A tyrosine stands on a helix of the target, a STAS domain-containing protein from Succinimonas, with a glutamate beside it and an arginine one turn along. This helix and the residues around it form the site for an antibody Fv.

Target sequence: MDITITENDTHTLMAVSGRIDAITSPDLDAKFNEYHENARKKAAKLPVVLDLSQAEYISSAGLRSVLKMAKTCNAEKNRLLICGIQPLVYEVFRISGFVSILTIVNTREDALAML

Starting antibody: VH: EVQLVQSGAEVKKPGASVKVSCKASGYNITDYLLYWVRQAPGQGLEWIGEINAEYGITNFNEKFKSRATLTVDTSTSTAYLELSSLRSEDTAVYYCARPSFDDYWGQGTLVTVSS VL: DIQMTQSPSSLSASVGDRVTITCKASQNINQHLAWFQQKPGKAPKGLIYSASYLASGVPSRFSGSGSGTDFTLTISSLQPEDFATYYCQQYYGGTVTFGQGTKVEIK

Structure prediction before any mutation:
């Protein structure tokens, strides 16, 4: 699993590739927490776009990590937009019931248009 | 082995409420999203809403949101749909369903609303 | 609300015919579309999920295609047991909407 964070003038892009499972979700948690702490120190509250277009698998542990990210963003009145979810990964989001409480859009371009 | 068994047919007067049960067996009811869907005589399928029992997340078709309540009793592995302020157009077969890869449907519960 | 429009509303076909049913969404739903078969007096049964993925135990004569707004269910060689009503269902963005249904009658 690879995680890249790119800060732009309008948003922070978190791009994830590979598998988000019980082994790798702690790394996702750590990357987000590091970003979040740095953003708080700078008082920079840019929207976060989580791009899952290269994430080919998500487990229940990975899904809990995404939910924690969403809760953290919501608590700071910051937006989290999730985009590019592959069909089989989307089914995991769907059967969990999380689709109704997350901001999920089709593409990165669609996410950026909402900013 | 997975089964969804629904309560029997109901006859109700306008303005009453109905509570339809859906007992799950062969799996842990908290592991999967459960849909409620209805079908009026000679008509198509209409989604009422959904529930994830693990997190208590519900989501509804706006048409039903003010009148429908979804609950799960995990100790009995039983889901419930309660629909209040019944009208004649609520006459339908009501289904519970576990969506996704291998869907499972209850046998349906006929609710008749007549004066 | 995302509207789902099926075409045709009904059709008659012979055993062995290729049958095509279409479903159009009022907005982009990516690939978040399922197809269901329902026989009279019975609960629906899932055929296709994620627009093109065949459900377990479903005969290979059934296939689905499409993304975005335009979707197709195809039965490559219609069998007598395929006499049923077919529904598409979108499940994008936390809402669920069924199409109106397509009744397939065997001549």
């Amino acid at each position: 699993m690879d995680i890249t964070i790119t800060e732009n003038d309008t948003h922070t892009l978190m791009a994830v590739s590979g598998r988000i499972d019980a082994i790798t979700s702690p790394d996702l948690d750590a990357k987000f927490n590091e970003y979040h702490e740095n953003a708080r120190k700078k008082a920079a509250k840019l929207p976060v776009v989580l791009d899952l277009s290269q994430a080919e698998y998500i487990s229940s542990a990975g899904l809990r990590s995404v939910l924690k990210m969403a809760k953290t963003c919501n608590a700071e009145k910051n937006r989290l937009l999730i985009c590019g979810i592959q069909p089989l990964v989307y089914e995991v989001f769907r059967i969990s019931g999380f689709v109704s409480i997350l901001t999920i859009v089709n593409t990165r371009e669609d996410a950026l248009a909402m900013l | 082995e997975v089964q969804l068994v629904q309560s029997g047919a109901e006859v109700k007067k306008p303005g009453a409420s109905v509570k339809v049960s859906c007992k799950a067996s062969g799996y842990n009811i908290t592991d999967y999203l459960l849909y409620w869907v209805r079908q009026a005589p000679g008509q198509g399928l209409e989604w009422i809403g959904e529930i994830n029992a693990e997190y208590g997340i519900t989501n509804f078709n706006e048409k039903f949101k003010s009148r429908a309540t979804l609950t799960v009793d995990t100790s009995t592995s039983t889901a419930y749909l309660e629909l209040s302020s019944l009208r004649s157009e609520d006459t339908a077969v009501y289904y519970c369903a576990r969506p996704s890869f291998d869907d499972y449907w209850g046998q349906g519960t006929l609710v008749t609303v007549s004066s | 609300d995302i509207q789902m429009t099926q075409s045709p509303s009904s059709l008659s076909a012979s055993v062995g015919d290729r049958v095509t049913i279409t479903c159009k969404a009022s907005q982009n739903i990516n690939q978040h579309l399922a197809w269901f078969q329902q026989k009279p007096g019975k609960a629906p049964k899932g055929l296709i999920y994620s627009a093109s993925y065949l459900a377990s135990g479903v005969p290979s004569r059934f296939s689905g295609s499409g993304s975005g707004t335009d979707f197709t269910l195809t039965i490559s060689s219609l069998q007598p047991e395929d006499f049923a009503t077919y529904y598409c269902q979108q499940y994008y963005g936390g809402t669920v909407t069924f199409g109106q249904g397509t009744k397939v009658e065997i001549k």

All structures and binding outcomes here are computational estimates, and none has been measured. Residues are numbered sequentially along each chain, not by an antibody convention.

The light chain begins over the target's tyrosine, Y90, and its neighbours P87, L88 and E91. The heavy chain covers the stretch from R94 to I101. Each design makes one mutation in the template, the best antibody so far, and is compared with it.

## Design 1: heavy-chain N52Q

Computed binding goes up when N52 in CDR-H2 becomes glutamine. The asparagine hydrogen-bonds to the backbone of target S96. Glutamine, one methylene longer, keeps that bond and also rests against target G97 and F98. This added packing probably accounts for the gain, which comes even though heavy-chain L33 loses its packing on target I95 and light-chain Y92 lets go of target N106. This design becomes the template.

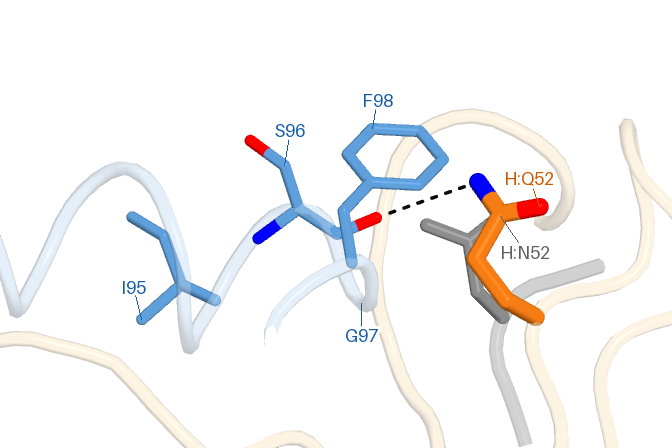
Heavy-chain N52Q beside target I95, S96, G97 and F98, with the old side chain in gray, the new one in orange and target residues in blue. Dashes in these pictures mark polar contacts in a single prediction; the text follows the consensus of the predictions, so the two can differ.

## Design 2: heavy-chain I57V

Shortening I57 in CDR-H2 to valine leaves computed binding about level. Isoleucine touches both F98 and I101 of the target, whereas valine reaches only I101. Elsewhere, light-chain S50 settles against target E91. A smaller nonpolar side chain appears sufficient here, but it offers no advantage, and the template keeps I57.

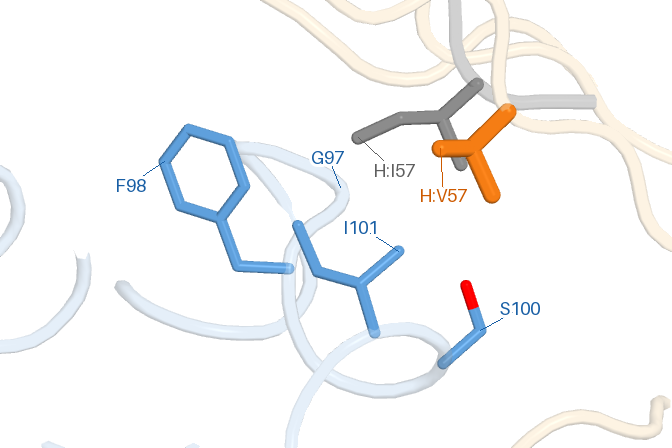
Heavy-chain I57V with target G97, F98, S100 and I101.

## Design 3: light-chain Y91Q

With glutamine in place of Y91 in CDR-L3, computed binding hardly moves. The tyrosine lies against target Y90, E91 and R94 and hydrogen-bonds to E91. Glutamine trades these contacts for packing and a hydrogen bond with R94 alone, while heavy-chain L33 regains target I95. The gains may offset the loss of the ring. The tyrosine stays.

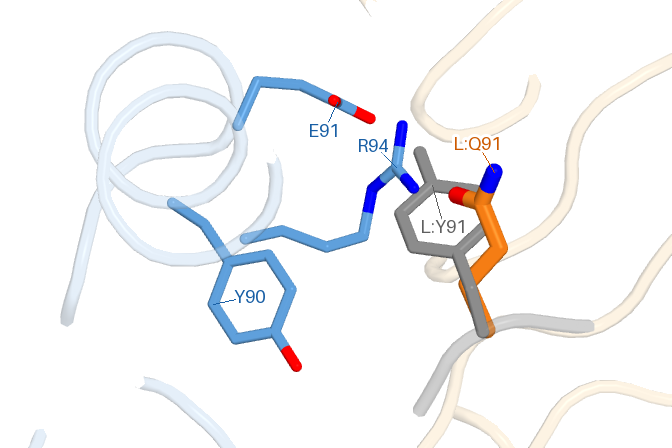
Light-chain Y91Q with target Y90, E91 and R94.

## Design 4: light-chain S50K

Computed binding goes down sharply with lysine at position 50 of CDR-L2. The serine only grazes target P87 and E91, and a positive charge might seem a good partner for that glutamate. The mutant, however, yields no reliable model of the complex, so its contacts cannot be read. One possibility is that a long side chain has no room here. The mutation is dropped.

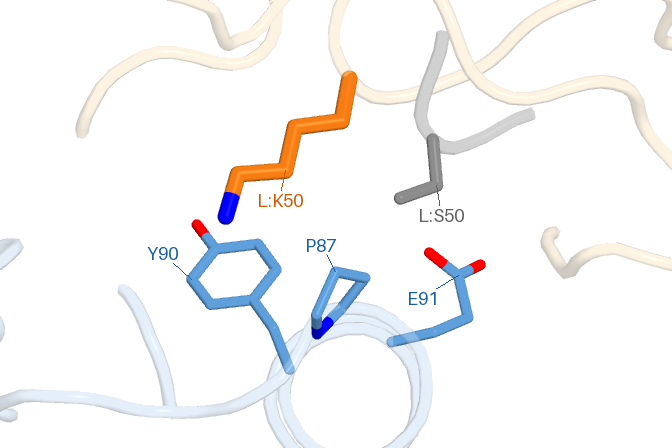
Light-chain S50K with target P87, Y90 and E91.

## Design 5: heavy-chain I57R

Arginine at position 57 sends computed binding far down. Like valine, it keeps target I101 and loses F98, and it adds a hydrogen bond to the backbone of target S100. Heavy-chain D31 also gains a salt bridge with target R64, and heavy-chain Y55 reaches I101. Since valine gives up F98 harmlessly, the likelier cost is placing a long, charged group on a nonpolar patch. I57 remains.

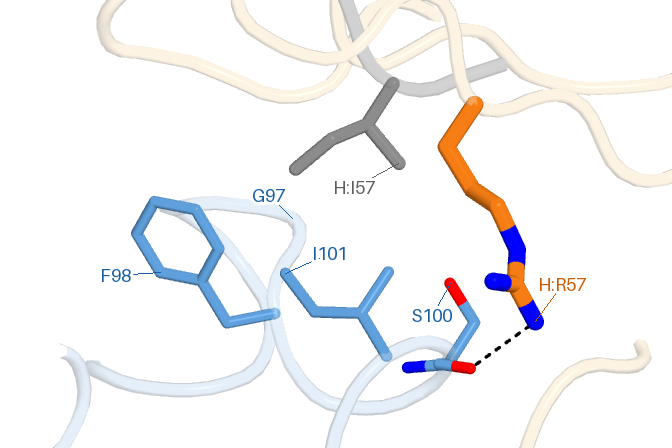
Heavy-chain I57R with target G97, F98, S100 and I101.

## Design 6: heavy-chain L33A

Trimming L33 in CDR-H1 to alanine makes computed binding go up. The leucine touches target G97, and its backbone hydrogen-bonds to the backbone of target I95. Alanine gives up the first contact but keeps the bond, which needs no particular side chain. Light-chain Y92 also recovers its packing and hydrogen bond with target N106. Less bulk may let the two surfaces seat more comfortably. The template now carries both N52Q and L33A.

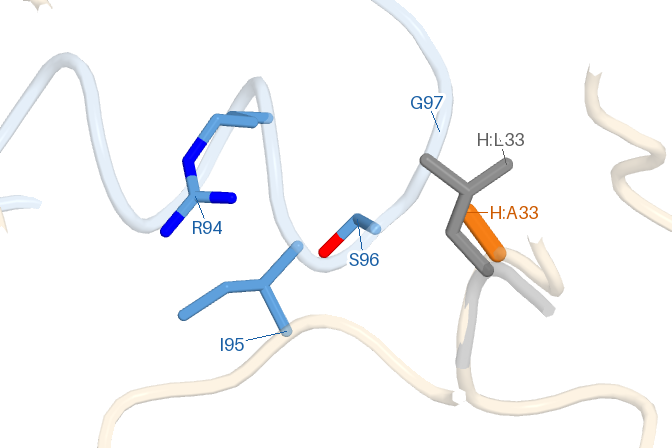
Heavy-chain L33A with target R94, I95, S96 and G97.

## Design 7: light-chain Y91H

Computed binding goes down when histidine replaces Y91. The backbone hydrogen bond to target Y90 survives, and histidine bonds to both target E91 and R94, but of the tyrosine's packing partners it keeps only R94. Light-chain Y49 gains contact with target L88, and light-chain S50 a hydrogen bond to E91. Glutamine sheds the same packing without penalty, although in an earlier template, so the contacts do not fully explain this decline. Y91 is retained.

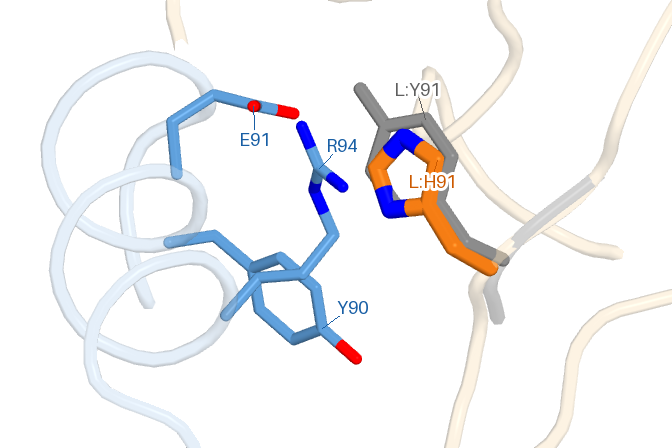
Light-chain Y91H with target Y90, E91 and R94.

## Design 8: heavy-chain P99W

Tryptophan in place of P99 in CDR-H3 brings a steep fall in computed binding. Proline just brushes target R94 and I95. Tryptophan presses against R94, and light-chain Q31 picks up target P87, so the contacts alone do not account for the fall. Proline restricts the backbone, and exchanging it for the largest side chain may disturb or crowd this short loop. The template is unchanged.

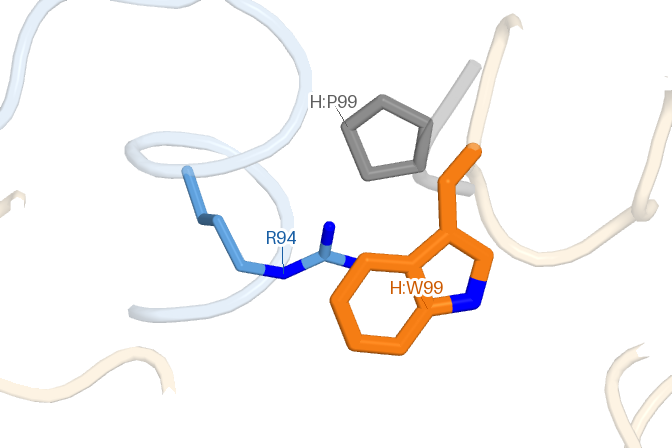
Heavy-chain P99W with target R94.

## Design 9: heavy-chain Y32W

Changing Y32 in CDR-H1 to tryptophan has little effect on computed binding. Either ring lies against target I95, a natural nonpolar partner for an aromatic face, and the larger one finds nothing further to touch. Heavy-chain Y55 loses a hydrogen bond to target R64 with no evident net cost. Y32 stays in the template.

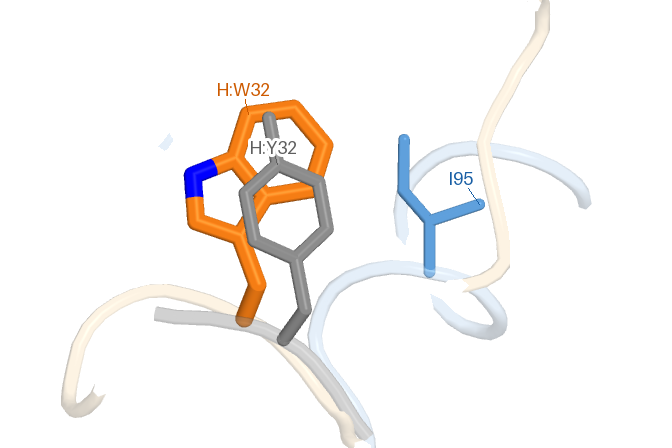
Heavy-chain Y32W with target I95.

## Design 10: heavy-chain S100Y

Computed binding goes down a long way when S100 in CDR-H3 becomes tyrosine. The serine fits against target I95, whereas the tyrosine loses that contact and scarcely reaches target R94. Heavy-chain Y35 gains a hydrogen bond to R94, but heavy-chain F101 leaves target E91 and light-chain Y92 leaves target N106. Losses on both chains suggest that the ring is too large and shifts the fit. The serine is kept.

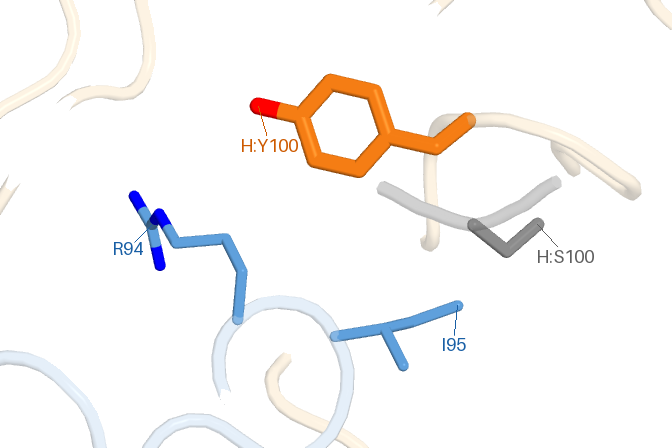
Heavy-chain S100Y with target R94 and I95.

## Design 11: light-chain S50R

Arginine at position 50 lowers computed binding drastically. The template's serine sits against target E91, while the mutant, as with lysine, has no dependable predicted placement on the target. Two long, basic side chains now give the same result, which suggests that the nearby glutamate cannot compensate for their bulk. Size and charge are not tested separately, however. S50 remains.

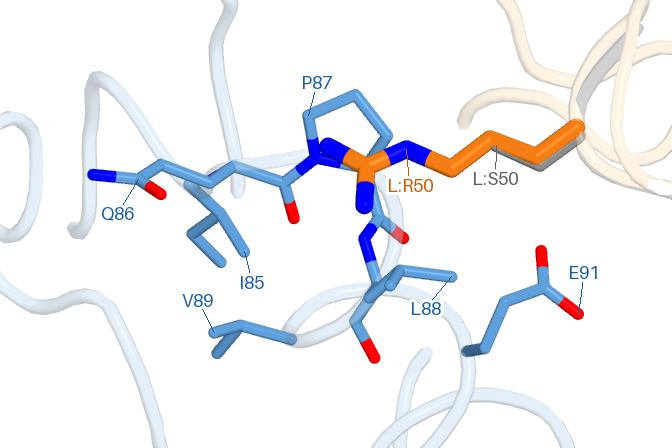
Light-chain S50R laid onto the template's pose, with target I85, Q86, P87, L88, V89 and E91.

## Design 12: light-chain G93I

Computed binding holds roughly steady when G93 in CDR-L3 becomes isoleucine. Glycine contributes only a backbone hydrogen bond to target Y90. Isoleucine preserves it and adds nonpolar contact with target Y90, V99 and I104, while light-chain N30 loses touch with target N106. There is evidently room for a side chain, yet these extra contacts bring no net gain. The template keeps glycine.

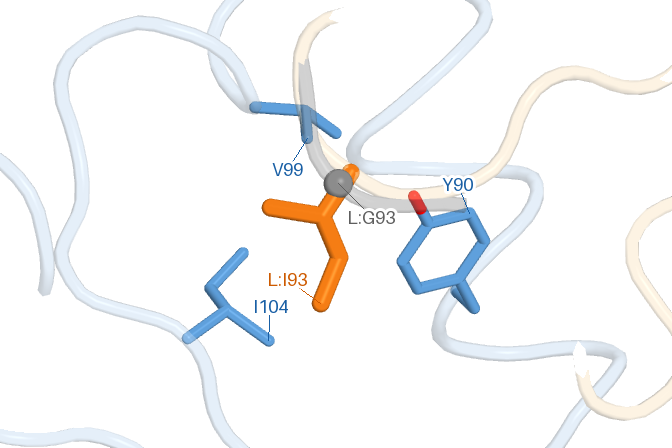
Light-chain G93I with target Y90, V99 and I104.

## Design 13: light-chain Y92I

Replacing Y92 in CDR-L3 with isoleucine makes no real difference to computed binding. The tyrosine packs against target N106 and hydrogen-bonds to it, whereas isoleucine makes only a glancing contact with target Y90. Light-chain N30 also parts from N106. Contacts with this loop asparagine therefore seem to matter little, which argues against crediting them for the gain from heavy-chain L33A. The mutation is not carried forward.

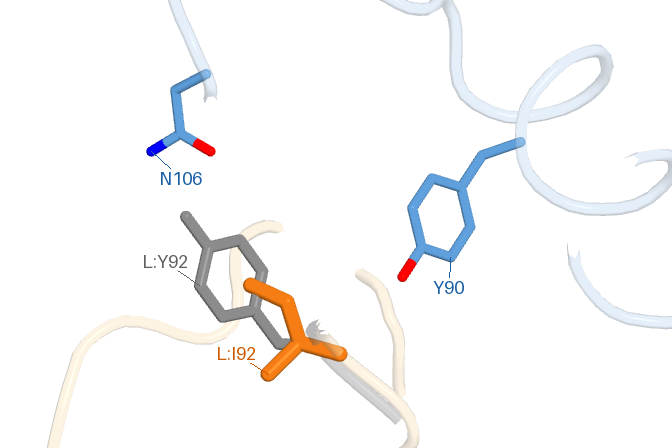
Light-chain Y92I with target Y90 and N106.

## Design 14: light-chain Y53R

Arginine in place of Y53 in CDR-L2 gives much the same computed binding. Both residues lean on target L88, and the methylene groups of arginine can plausibly stand in for the ring. A long, basic residue is thus tolerated here, only three positions from light-chain S50. The template retains Y53.

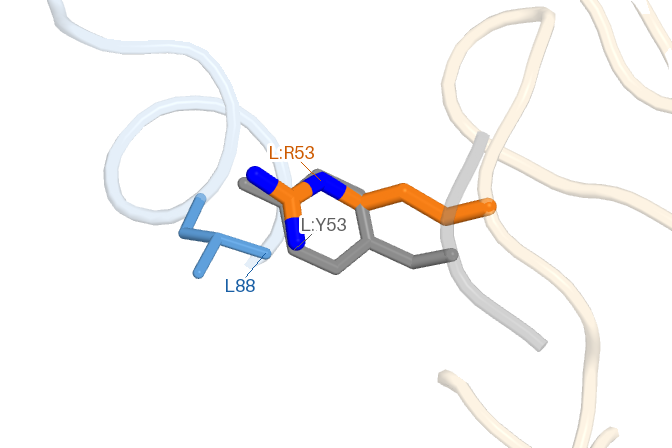
Light-chain Y53R with target L88.

## Design 15: light-chain G93M

Computed binding goes up with methionine at position 93. It keeps glycine's backbone hydrogen bond to target Y90 and extends across target I104 and V105. Light-chain Q31 gains contact with target P87, while light-chain N30 and Y92 lose their packing on target N106. Isoleucine also reaches I104, but not V105, so the advantage may lie in a longer, unbranched side chain that can follow the target's loop. This design becomes the template.

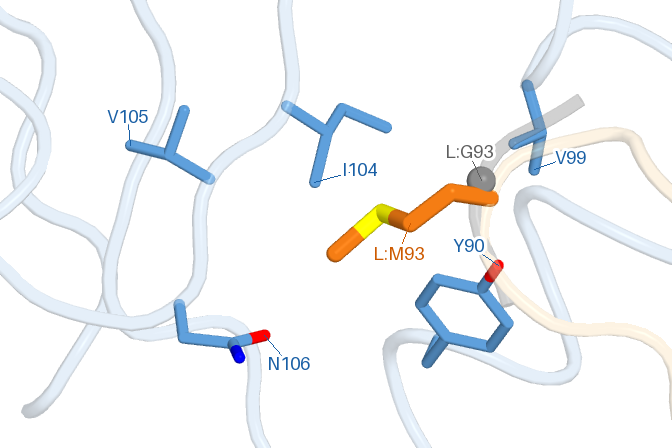
Light-chain G93M with target Y90, V99, I104, V105 and N106.

## What the target wants

The best design combines heavy-chain L33A and N52Q with light-chain G93M. Its computed binding is far above that of the starting antibody, and its interface is predicted with confidence.

Final antibody: VH: EVQLVQSGAEVKKPGASVKVSCKASGYNITDYALYWVRQAPGQGLEWIGEIQAEYGITNFNEKFKSRATLTVDTSTSTAYLELSSLRSEDTAVYYCARPSFDDYWGQGTLVTVSS VL: DIQMTQSPSSLSASVGDRVTITCKASQNINQHLAWFQQKPGKAPKGLIYSASYLASGVPSRFSGSGSGTDFTLTISSLQPEDFATYYCQQYYMGTVTFGQGTKVEIK

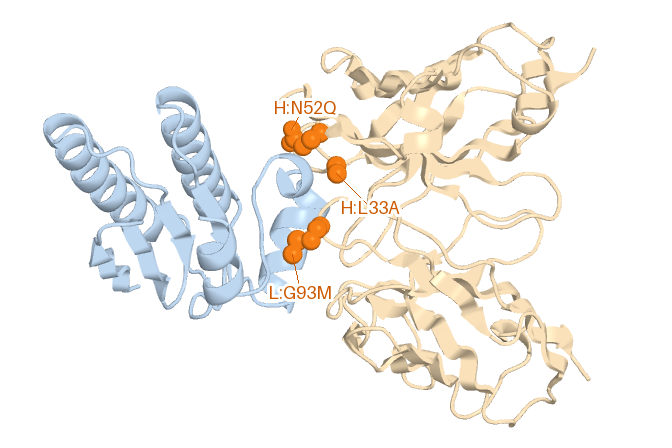
The whole final complex, with the target in pale blue, the antibody in pale orange and the side chains that differ from the start as orange spheres.

On the heavy-chain side, the modelled interface centres on target I95 and F98. Heavy-chain Y32, S100 and F101 surround I95, and A33 hydrogen-bonds to its backbone. Heavy-chain Q52, Y55 and I57 cover F98, and heavy-chain E54 forms a salt bridge with target R64. Here the predictions favor a small residue at 33, the reach of glutamine at 52, a nonpolar side chain at 57 and an aromatic ring at 32, where tyrosine and tryptophan serve equally.

On the light-chain side, Y91 spans target Y90, E91 and R94, and the backbones of light-chain residues 91 and 93 both bond to Y90. The predictions favor tyrosine over histidine at 91, with glutamine a tolerated alternative, and a flexible nonpolar side chain at 93 that reaches target I104 and V105. Light-chain positions 53 and 92 each accept a quite different residue.

The predictions disfavor large aromatic residues at heavy-chain 99 and 100, arginine at heavy-chain 57, and lysine or arginine at light-chain 50. They favor keeping the residues over the target's R94, I95 and E91 compact at heavy-chain 33, 99 and 100 and light-chain 50, and adding length where it can lie along F98 or the I104–V105 loop.